Side chain edits in a minibinder against a Nostocales TPR_2 repeat protein

The surface this binder covered was a mostly helical face of a tetratricopeptide TPR_2 repeat protein from Nostocales, with aliphatic and aromatic side chains set among charged ones. The structures and binding changes described here were computed, and none was measured.

Target sequence: MEHFPDIERGCQVSEQGTKLQPQLADTWLRHSQVLILARKHREALEALKKAWELLADCGYLQSVPAAFWLGESYRVLKNAKASKRWWEVAAQGCQELRLFNPAMADYWLGRVDVSLGG

Starting minibinder, 92 residues: MSSSFFDLLSDFERFILRLRSKPESGKLGRKFEFKIGEYKQMALNELIEAYMKFREKGVSEEEIARKVREMVEEFREKARRIEEEYRELAER

This is the structural model for those sequences.
Amino acid sequence: MEHFPDIERGCQVSEQGTKLQPQLADTWLRHSQVLILARKHREALEALKKAWELLADCGYLQSVPAAFWLGESYRVLKNAKASKRWWEVAAQGCQELRLFNPAMADYWLGRVDVSLGG
Amino acid sequence: MSSSFFDLLSDFERFILRLRSKPESGKLGRKFEFKIGEYKQMALNELIEAYMKFREKGVSEEEIARKVREMVEEFREKARRIEEEYRELAER
């Protein structure tokens, strides 16, 4: 039997971040990642949607990672169509990212390609 | 003993915030913030995927934290080099 007591505390800490600074997309993205590790996939998806909503107002600092994790969340929830769409959104964001940071664009495209089975 | 995987994540994020303790206004400061923010998200993704991979292989939580610590130290070193690069540009 696996025992990961630190996950529960991790969720509490990341949730506190979203309560202290609910306007920062980064807190929601972090919370979603911890929720995924805790296998709380519906909650993680809702946190990711919130992060994405906030990113629309603040530019693209975390837009590619958020889209990538939206794709992953929909995959785990068995929505292959939404999953593919969000990974395509991540890939599209990499085209813009490549203009400023080609190494990071290559990194995220690599992650998207693995996720799409390529 | 506060060296859990989640403590290492929190420590890493705090480290990135400390690199920004001398904020620059203007274009160069915005470029640094963008670059270091992109680096942070890549590093966090790598750490989370490593955790999931080790957990899937049955590695204990204590051993995961030990293995991930080396990755965190490498990411901190690279983040410091990014900050130094932008500091040198600001001095020109």
């Amino acid at each position: 039997m696996e025992h990961f007591p630190d996950i529960e505390r991790g969720c509490q800490v990341s949730e506190q971040g979203t309560k202290l600074q609910p306007q920062l997309a980064d807190t929601w993205l972090r919370h979603s990642q911890v929720l995924i590790l805790a296998r709380k996939h519906r909650e993680a998806l809702e946190a990711l949607k919130k992060a994405w909503e906030l990113l629309a107002d603040c530019g693209y600092l975390q837009s590619v990672p958020a889209a990538f994790w939206l794709g992953e969340s929909y995959r785990v929830l068995k929505n292959a169509k939404a999953s593919k769409r969000w990974w395509e959104v991540a890939a599209q964001g990499c085209q813009e990212l490549r203009l400023f940071n080609p190494a990071m664009a290559d990194y995220w495209l690599g992650r998207v390609d693995v996720s799409l089975g390529g | 003993m506060s060296s859990s995987f989640f403590d290492l994540l929190s420590d890493f994020e705090r480290f990135i915030l400390r690199l920004r303790s001398k904020p620059e206004s203007g274009k160069l400061g915005r470029k640094f913030e963008f670059k270091i923010g992109e680096y942070k998200q890549m590093a966090l993704n790598e750490l989370i995927e490593a955790y999931m991979k080790f957990r899937e292989k049955g590695v204990s939580e204590e051993e995961i934290a030990r293995k991930v610590r080396e990755m965190v130290e490498e990411f901190r070193e690279k983040a410091r080099r990014i900050e130094e690069e932008y500091r040198e540009l600001a001095e020109r």

The binder's first helix lay against target I7, R30, V34 and L37. Its second ran across target D26, Q33, L37, W69, M104 and Y107, and its third reached target F4 and D6. Every edit below was in the binder, and each variant was built on and compared with the best design so far, which I call the reference.

With L9I, F34A and I48L, the complex was predicted to be much less stable. On the second helix, A34 lost the phenylalanine's contact with target L61, while L48 still met target Q33, L37 and W69. I9 leaned more on target R30, but binder Q41 lost its hydrogen bond to target D26. Removing the ring was a plausible cost, though it was not tested alone.

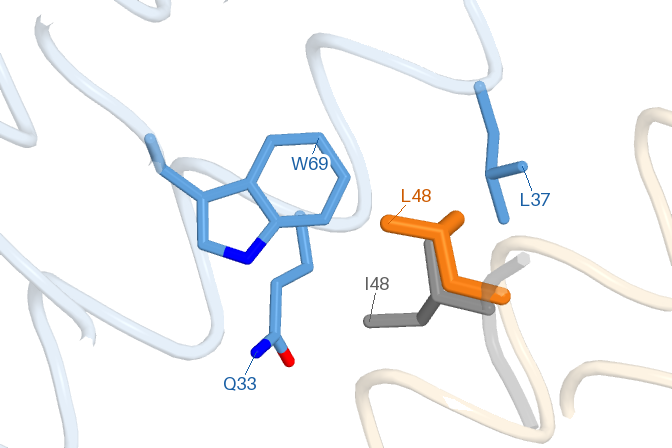
I48L beside target Q33, L37 and W69, with the old side chain gray, the new one orange and target residues blue. Dashes in these pictures mark polar contacts in a single prediction; a bond that most other predictions lack is treated as absent in the text.

Relative to the reference, M42K, L44I and N45T seemed to favor complex formation in the model. All sat on the second helix. K42 kept methionine's contacts with target M104 and Y107, presumably through its aliphatic stem. I44 reached target R30, where leucine had no steady partner. T45 gave up a hydrogen bond to target Y107, but kept the one to W69 and now nestled against that ring as well as W108. Threonine's hydroxyl and methyl may suit such an aromatic patch, although the credit belonged to the set. This became the reference.

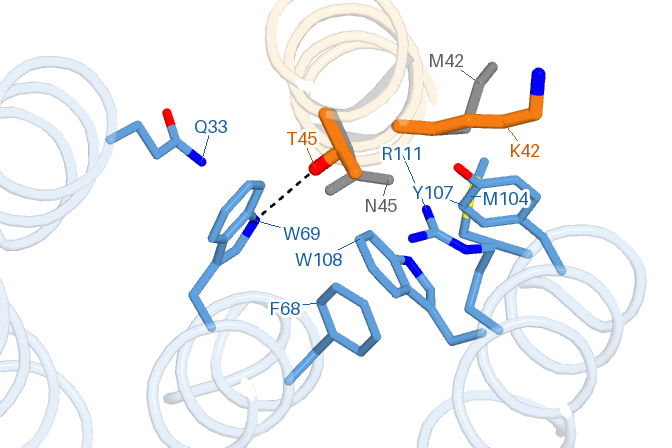
N45T and M42K near target W69, M104, Y107 and W108.

Per the calculation, F6T, D7N and E13I appeared to compromise binding badly. The variant could not be placed reliably, so only the old contacts offered clues. In the first helix, F6 had covered target D6, I7, G10, V34 and L37, E13 had formed a salt bridge with target R30, and D7 had no regular partner. Threonine could hardly fill the ring's space, and isoleucine could not pair with arginine.

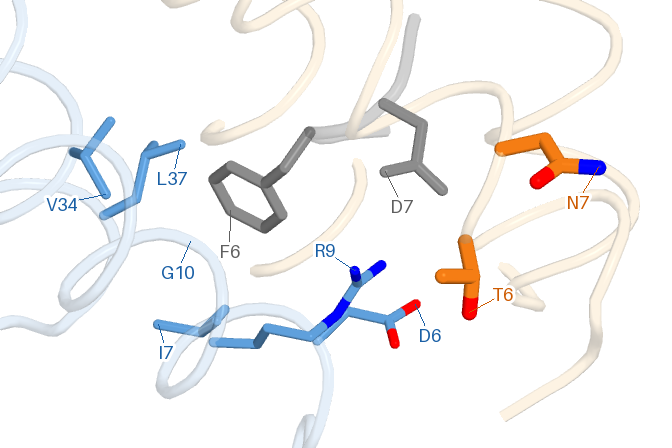
F6T and D7N laid onto the reference pose, near target D6, I7, V34 and L37.

Evaluating F6I, I44L and E61Y suggested far poorer predicted binding. Of the patch that phenylalanine had covered, I6 reached only target I7, and L44 left target R30 and merely grazed Q33. On the third helix, Y61 removed a negative charge near target D6 and hydrogen bonded to it. That attractive change apparently could not offset the thinner packing.

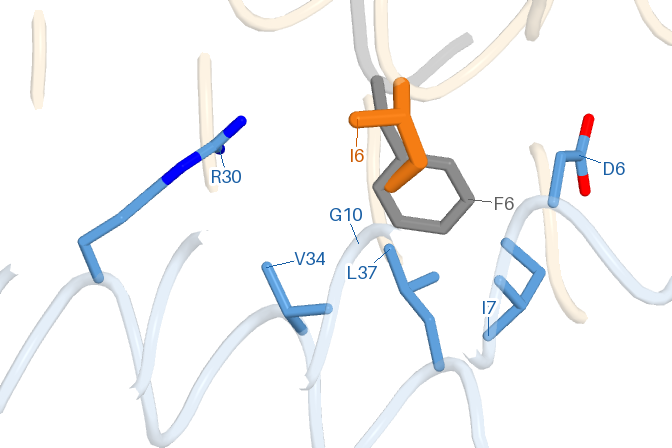
F6I near target I7, G10, V34 and L37.

In the F6H, I44Q and R55I variant, the modelled interaction was greatly weakened, and no dependable pose emerged. Histidine and glutamine put polar groups where F6 had met a largely nonpolar patch and I44 had rested on target R30. Isoleucine could not reproduce the side chain hydrogen bond from R55 to the backbone of target L37. Any of these could have mattered.

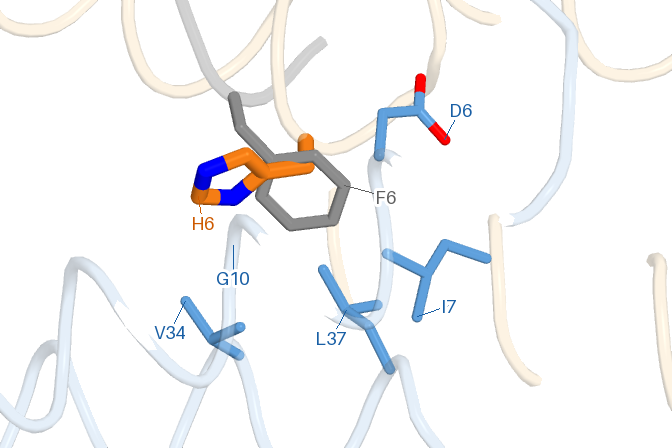
F6H near target D6, I7, V34 and L37.

Think of K42F, E46A and I48F as a major downgrade to predicted binding. The docking was too uncertain to read. Alanine removed the group that hydrogen bonded to target Y107. The new rings may have crowded the second helix, where K42 had lain along target M104 and Y107, and I48 had fitted among target Q33, L37 and W69.

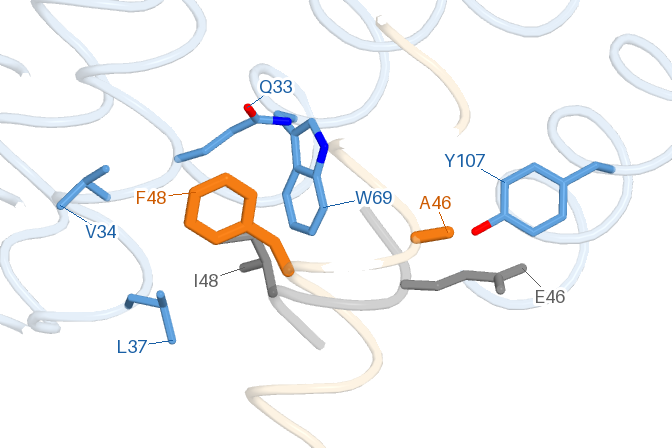
I48F and E46A near target Q33, L37, W69 and Y107.

Given I44L, E49K and Y51W, the complex was expected to be far less stable, and its arrangement was unresolved. E49 had formed a salt bridge with target R111, so lysine probably replaced attraction with repulsion. Tryptophan also added bulk where Y51 had met target I7 and L37, and leucine replaced the isoleucine touching target R30.

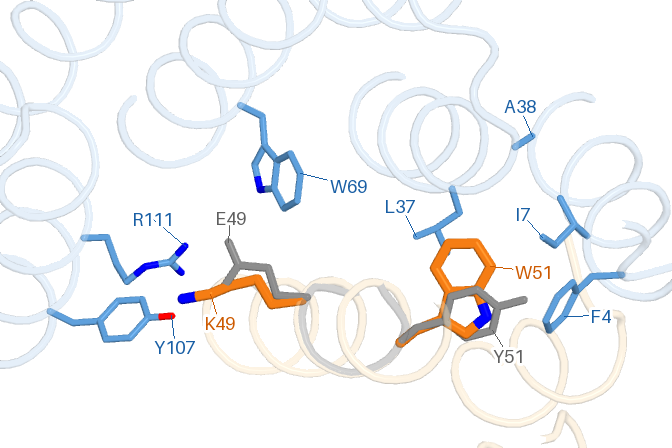
Y51W and E49K laid onto the reference pose, near target I7, L37 and R111.

Compared with the reference, F5I, E38V and K42R seemed to disfavor the modelled complex strongly. F5 had touched target L37, E38 had hydrogen bonded to target N101 and rested on M104, and K42 had lain beside target M104 and Y107. Valine's side chain could not make that hydrogen bond, and arginine brought a broader tip, but without a trustworthy pose the cause stayed open.

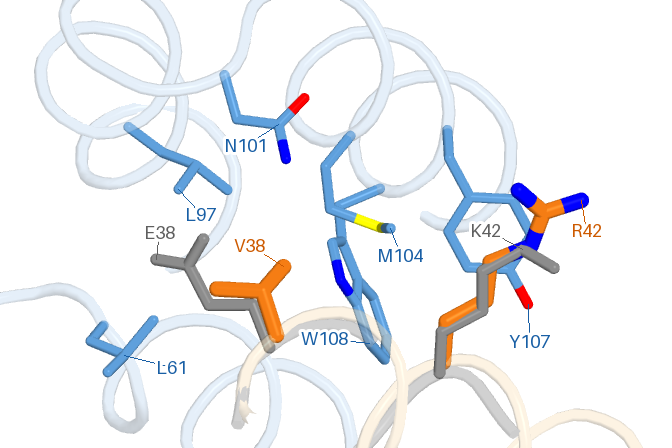
E38V and K42R near target N101, M104 and Y107.

According to the model, Y39W, K40R and E46D cut binding sharply. The contacts at these second-helix positions did not explain it. W39 still only brushed target M104, R40 kept the salt bridge to target D26, and D46 kept the hydrogen bond to target Y107. Elsewhere, binder E13 lost its salt bridge to target R30 and binder F6 drew away from target G10, perhaps reflecting a shift of the first helix.

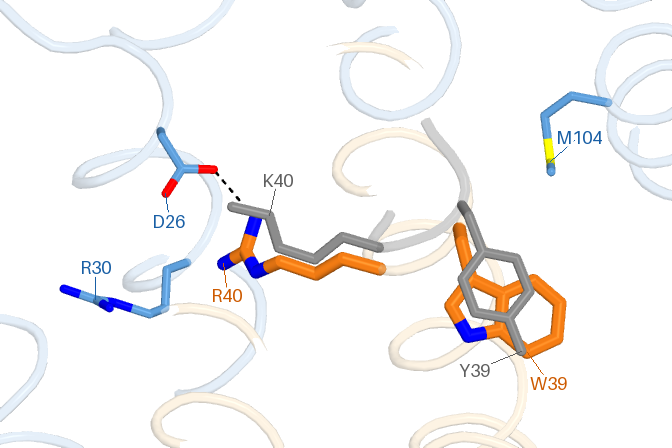
K40R and Y39W near target D26, R30 and M104.

The calculation for E13A, E46M and E61R pointed to much poorer binding, with no credible placement. A13 could not form the salt bridge to target R30, and M46 lacked the carboxylate that had hydrogen bonded to target Y107. Arginine at 61 looked complementary to target D6 on paper, but any benefit was not enough in this company.

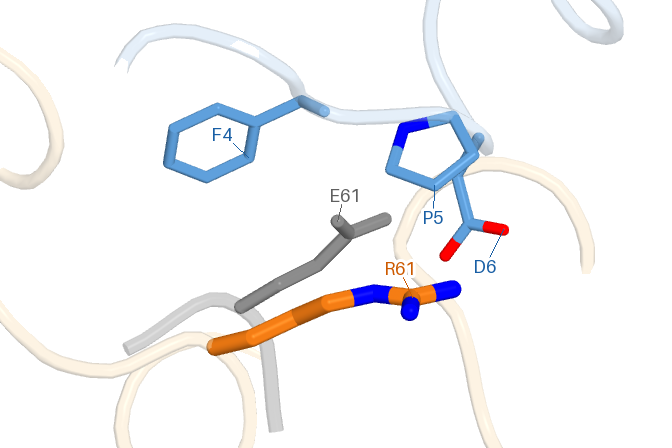
E61R laid onto the reference pose, near target F4, P5 and D6.

In the K35D, E46D and E56D variant, the predicted interaction was strengthened. On the second helix, D35 hydrogen bonded to target N101, which lysine had hardly reached. D46 kept both the hydrogen bond and the packing with target Y107, and position 56 had no steady partner before or after. A short carboxylate accepting a bond from the asparagine amide was the most visible gain, though not an isolated one. E46D had also been in the previous Y39W variant, so one edit could appear on either side of the ledger. This set was carried forward as the new reference.

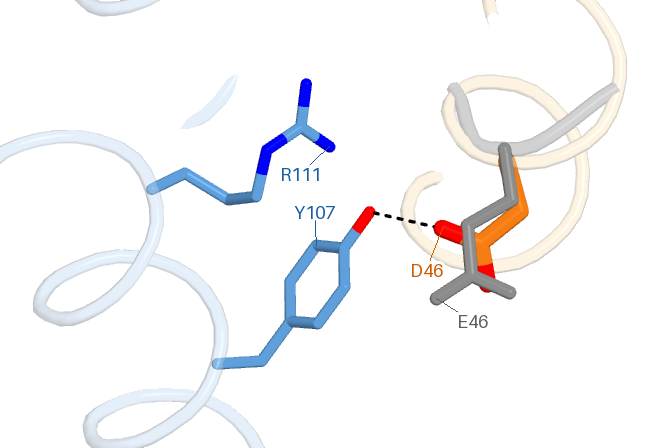
E46D beside target Y107 and R111.

Taken together, S4R, E49Q and R55K amounted to a steep downgrade in predicted binding. In the binder's opening loop, R4 lost serine's contact with target D6. Q49 still touched target R111 but could not form a salt bridge. K55 lost arginine's contact with target F4 and its hydrogen bond to the L37 backbone. Binder I44 and Y51 also came away from target R30 and I7, respectively, suggesting a wider loosening.

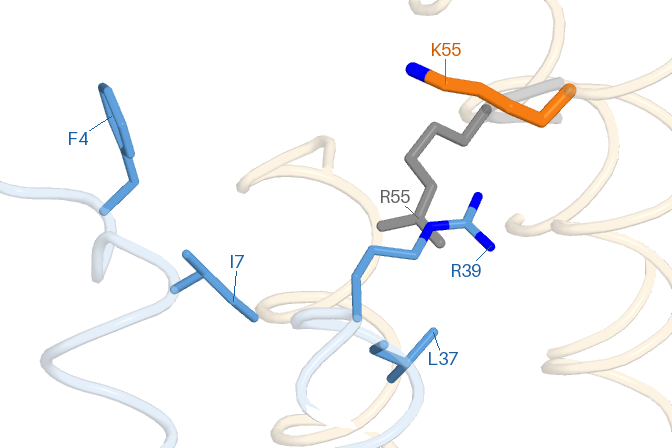
R55K near target F4, L37 and R39.

With E49D, R55Y and E74G, the complex was predicted to be about as stable as before. D49 preserved the salt bridge to target R111. Y55 lost the backbone hydrogen bond but lay against target F4 and R39, removing a positive charge near the latter, and binder D56 gained a salt bridge to that same arginine. Position 74, on the third helix, made no steady contact either way. The backbone bond therefore looked replaceable, at least with these compensations. The reference stayed unchanged.

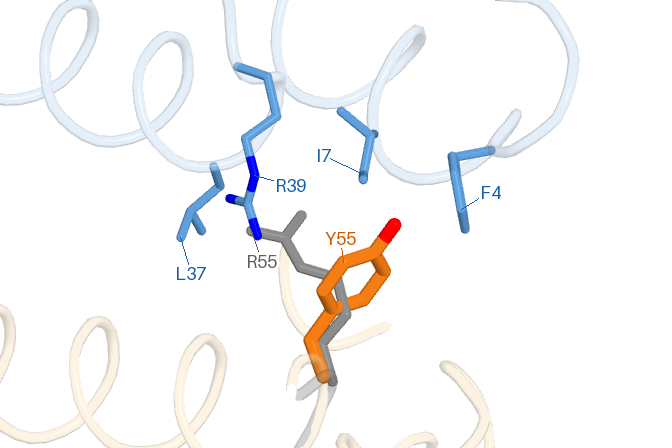
R55Y near target F4, L37 and R39.

Against the reference, F5Y, F6W and D46Q seemed to disfavor complex formation heavily, and the model found no convincing pose. Tyrosine added a hydroxyl to the ring touching target L37, and glutamine lengthened and neutralized the partner of target Y107. Tryptophan may have been too large for the space F6 occupied by target I7, G10 and V34.

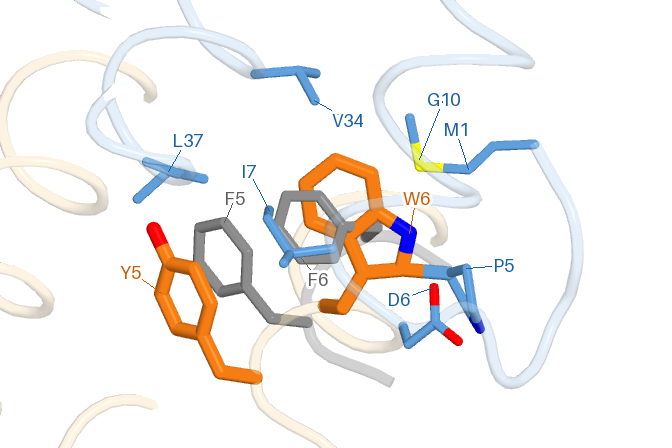
F6W and F5Y near target I7, G10, V34 and L37.

Per the prediction, D7R, E38H and I48A appeared to damage binding severely. Position 7 still had no steady partner. H38 kept its contacts with target L97 and M104 and added a hydrogen bond to the L61 backbone. A48, however, retained only target L37, losing Q33 and W69, while binder I44 and Y51 also shed contacts. A gap in the middle of the interface was a likely explanation.

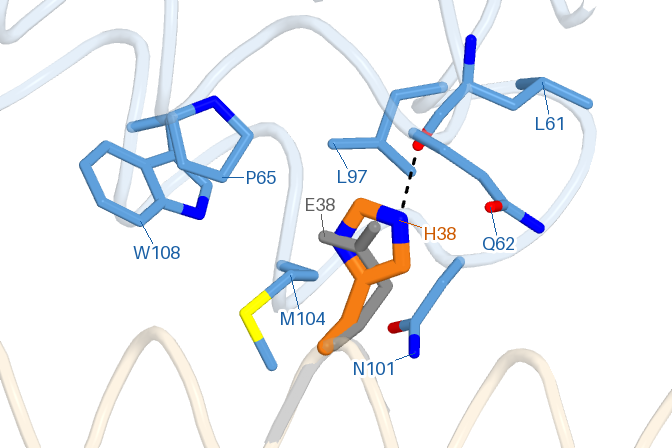
E38H near target L61, L97 and M104.

Modelling K40H, I44L and E61W suggested far poorer binding and left the pose in doubt. Histidine, shorter and mostly neutral, was unlikely to keep K40's salt bridge to target D26. Position 44 again lost its isoleucine next to target R30. Tryptophan could not accept the hydrogen bonds that E61 now made with the backbone of target D6 and I7, which may explain why an acid was workable so near another acid.

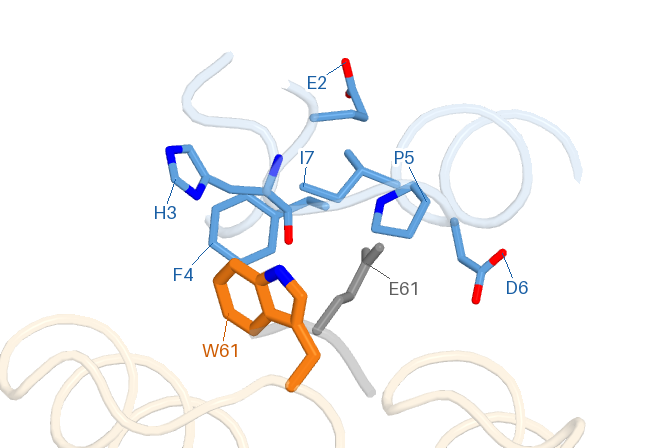
E61W near target F4, D6 and I7.

In the E38G, Y39R and Y51L variant, the computed interaction was much weaker, with no reliable geometry. Glycine removed the side chain lying on target L97 and M104 and may have destabilized the second helix. Leucine replaced the ring against target I7 and L37. Y39 had only skimmed target M104, so its contacts said little about arginine.

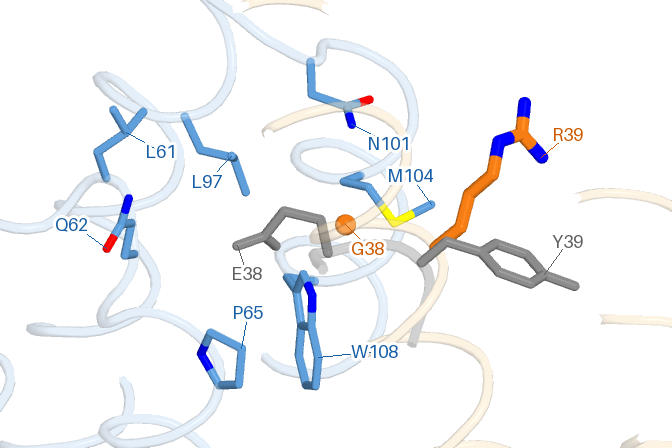
E38G and Y39R near target L97, N101 and M104.

The set E13Y, Y51H and E61A came out as a large downgrade to predicted binding, again without a settled pose. Tyrosine gave up the charge pairing with target R30, histidine offered a smaller, more polar ring to target I7 and L37, and alanine had little to offer target F4 or the nearby backbone. Their separate costs could not be told apart.

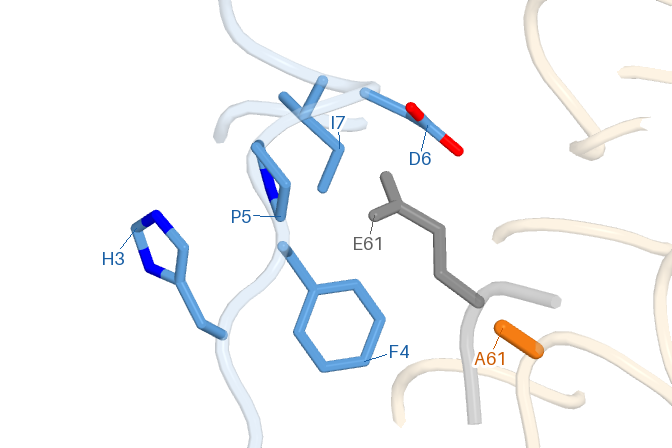
E61A laid onto the reference pose, near target F4, D6 and I7.

The best design overall carried K35D, M42K, L44I, N45T, E46D and E56D. It was predicted to bind far better than the start, with a confidently modelled interface.

Final sequence: MSSSFFDLLSDFERFILRLRSKPESGKLGRKFEFDIGEYKQKAITDLIEAYMKFRDKGVSEEEIARKVREMVEEFREKARRIEEEYRELAER

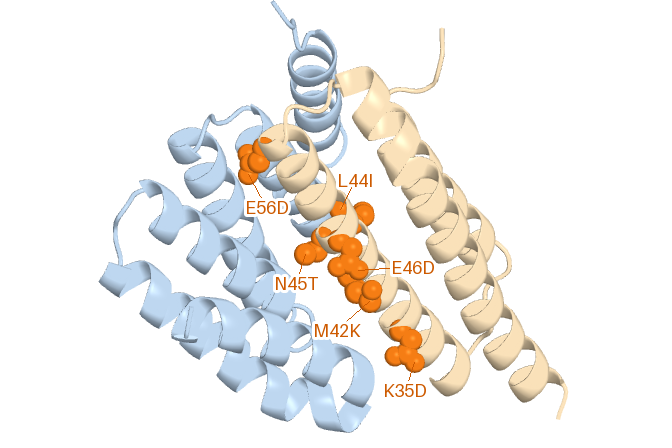
The final complex, with the target pale blue, the binder pale orange and side chains that differ from the start as orange spheres.

Since edits always came in groups, the preferences at single positions remain inferences. The predictions favored a close-fitting nonpolar center: binder F6 over target I7, V34 and L37, I48 among target Q33, L37 and W69, and Y51 against target I7 and L37, with F34 covering target L61, Q62, L97 and F100. The best design also had beta-branched I44 by target R30, T45 by target W69 and W108, and K42 along target M104 and Y107.

Around that center, the predictions favored binder acids at 13 and 49 for target R30 and R111, lysine at 40 for target D26, and hydrogen bonding carboxylates at 35, 46 and 61 for target N101, Y107 and the D6 and I7 backbone. Position 55 seemed to accept arginine or tyrosine against target F4. The changes to avoid, on this computed evidence, were shrinking or enlarging F6, I48 or Y51, removing the acids that paired with the target's arginines, and giving up established packing for one appealing new polar contact.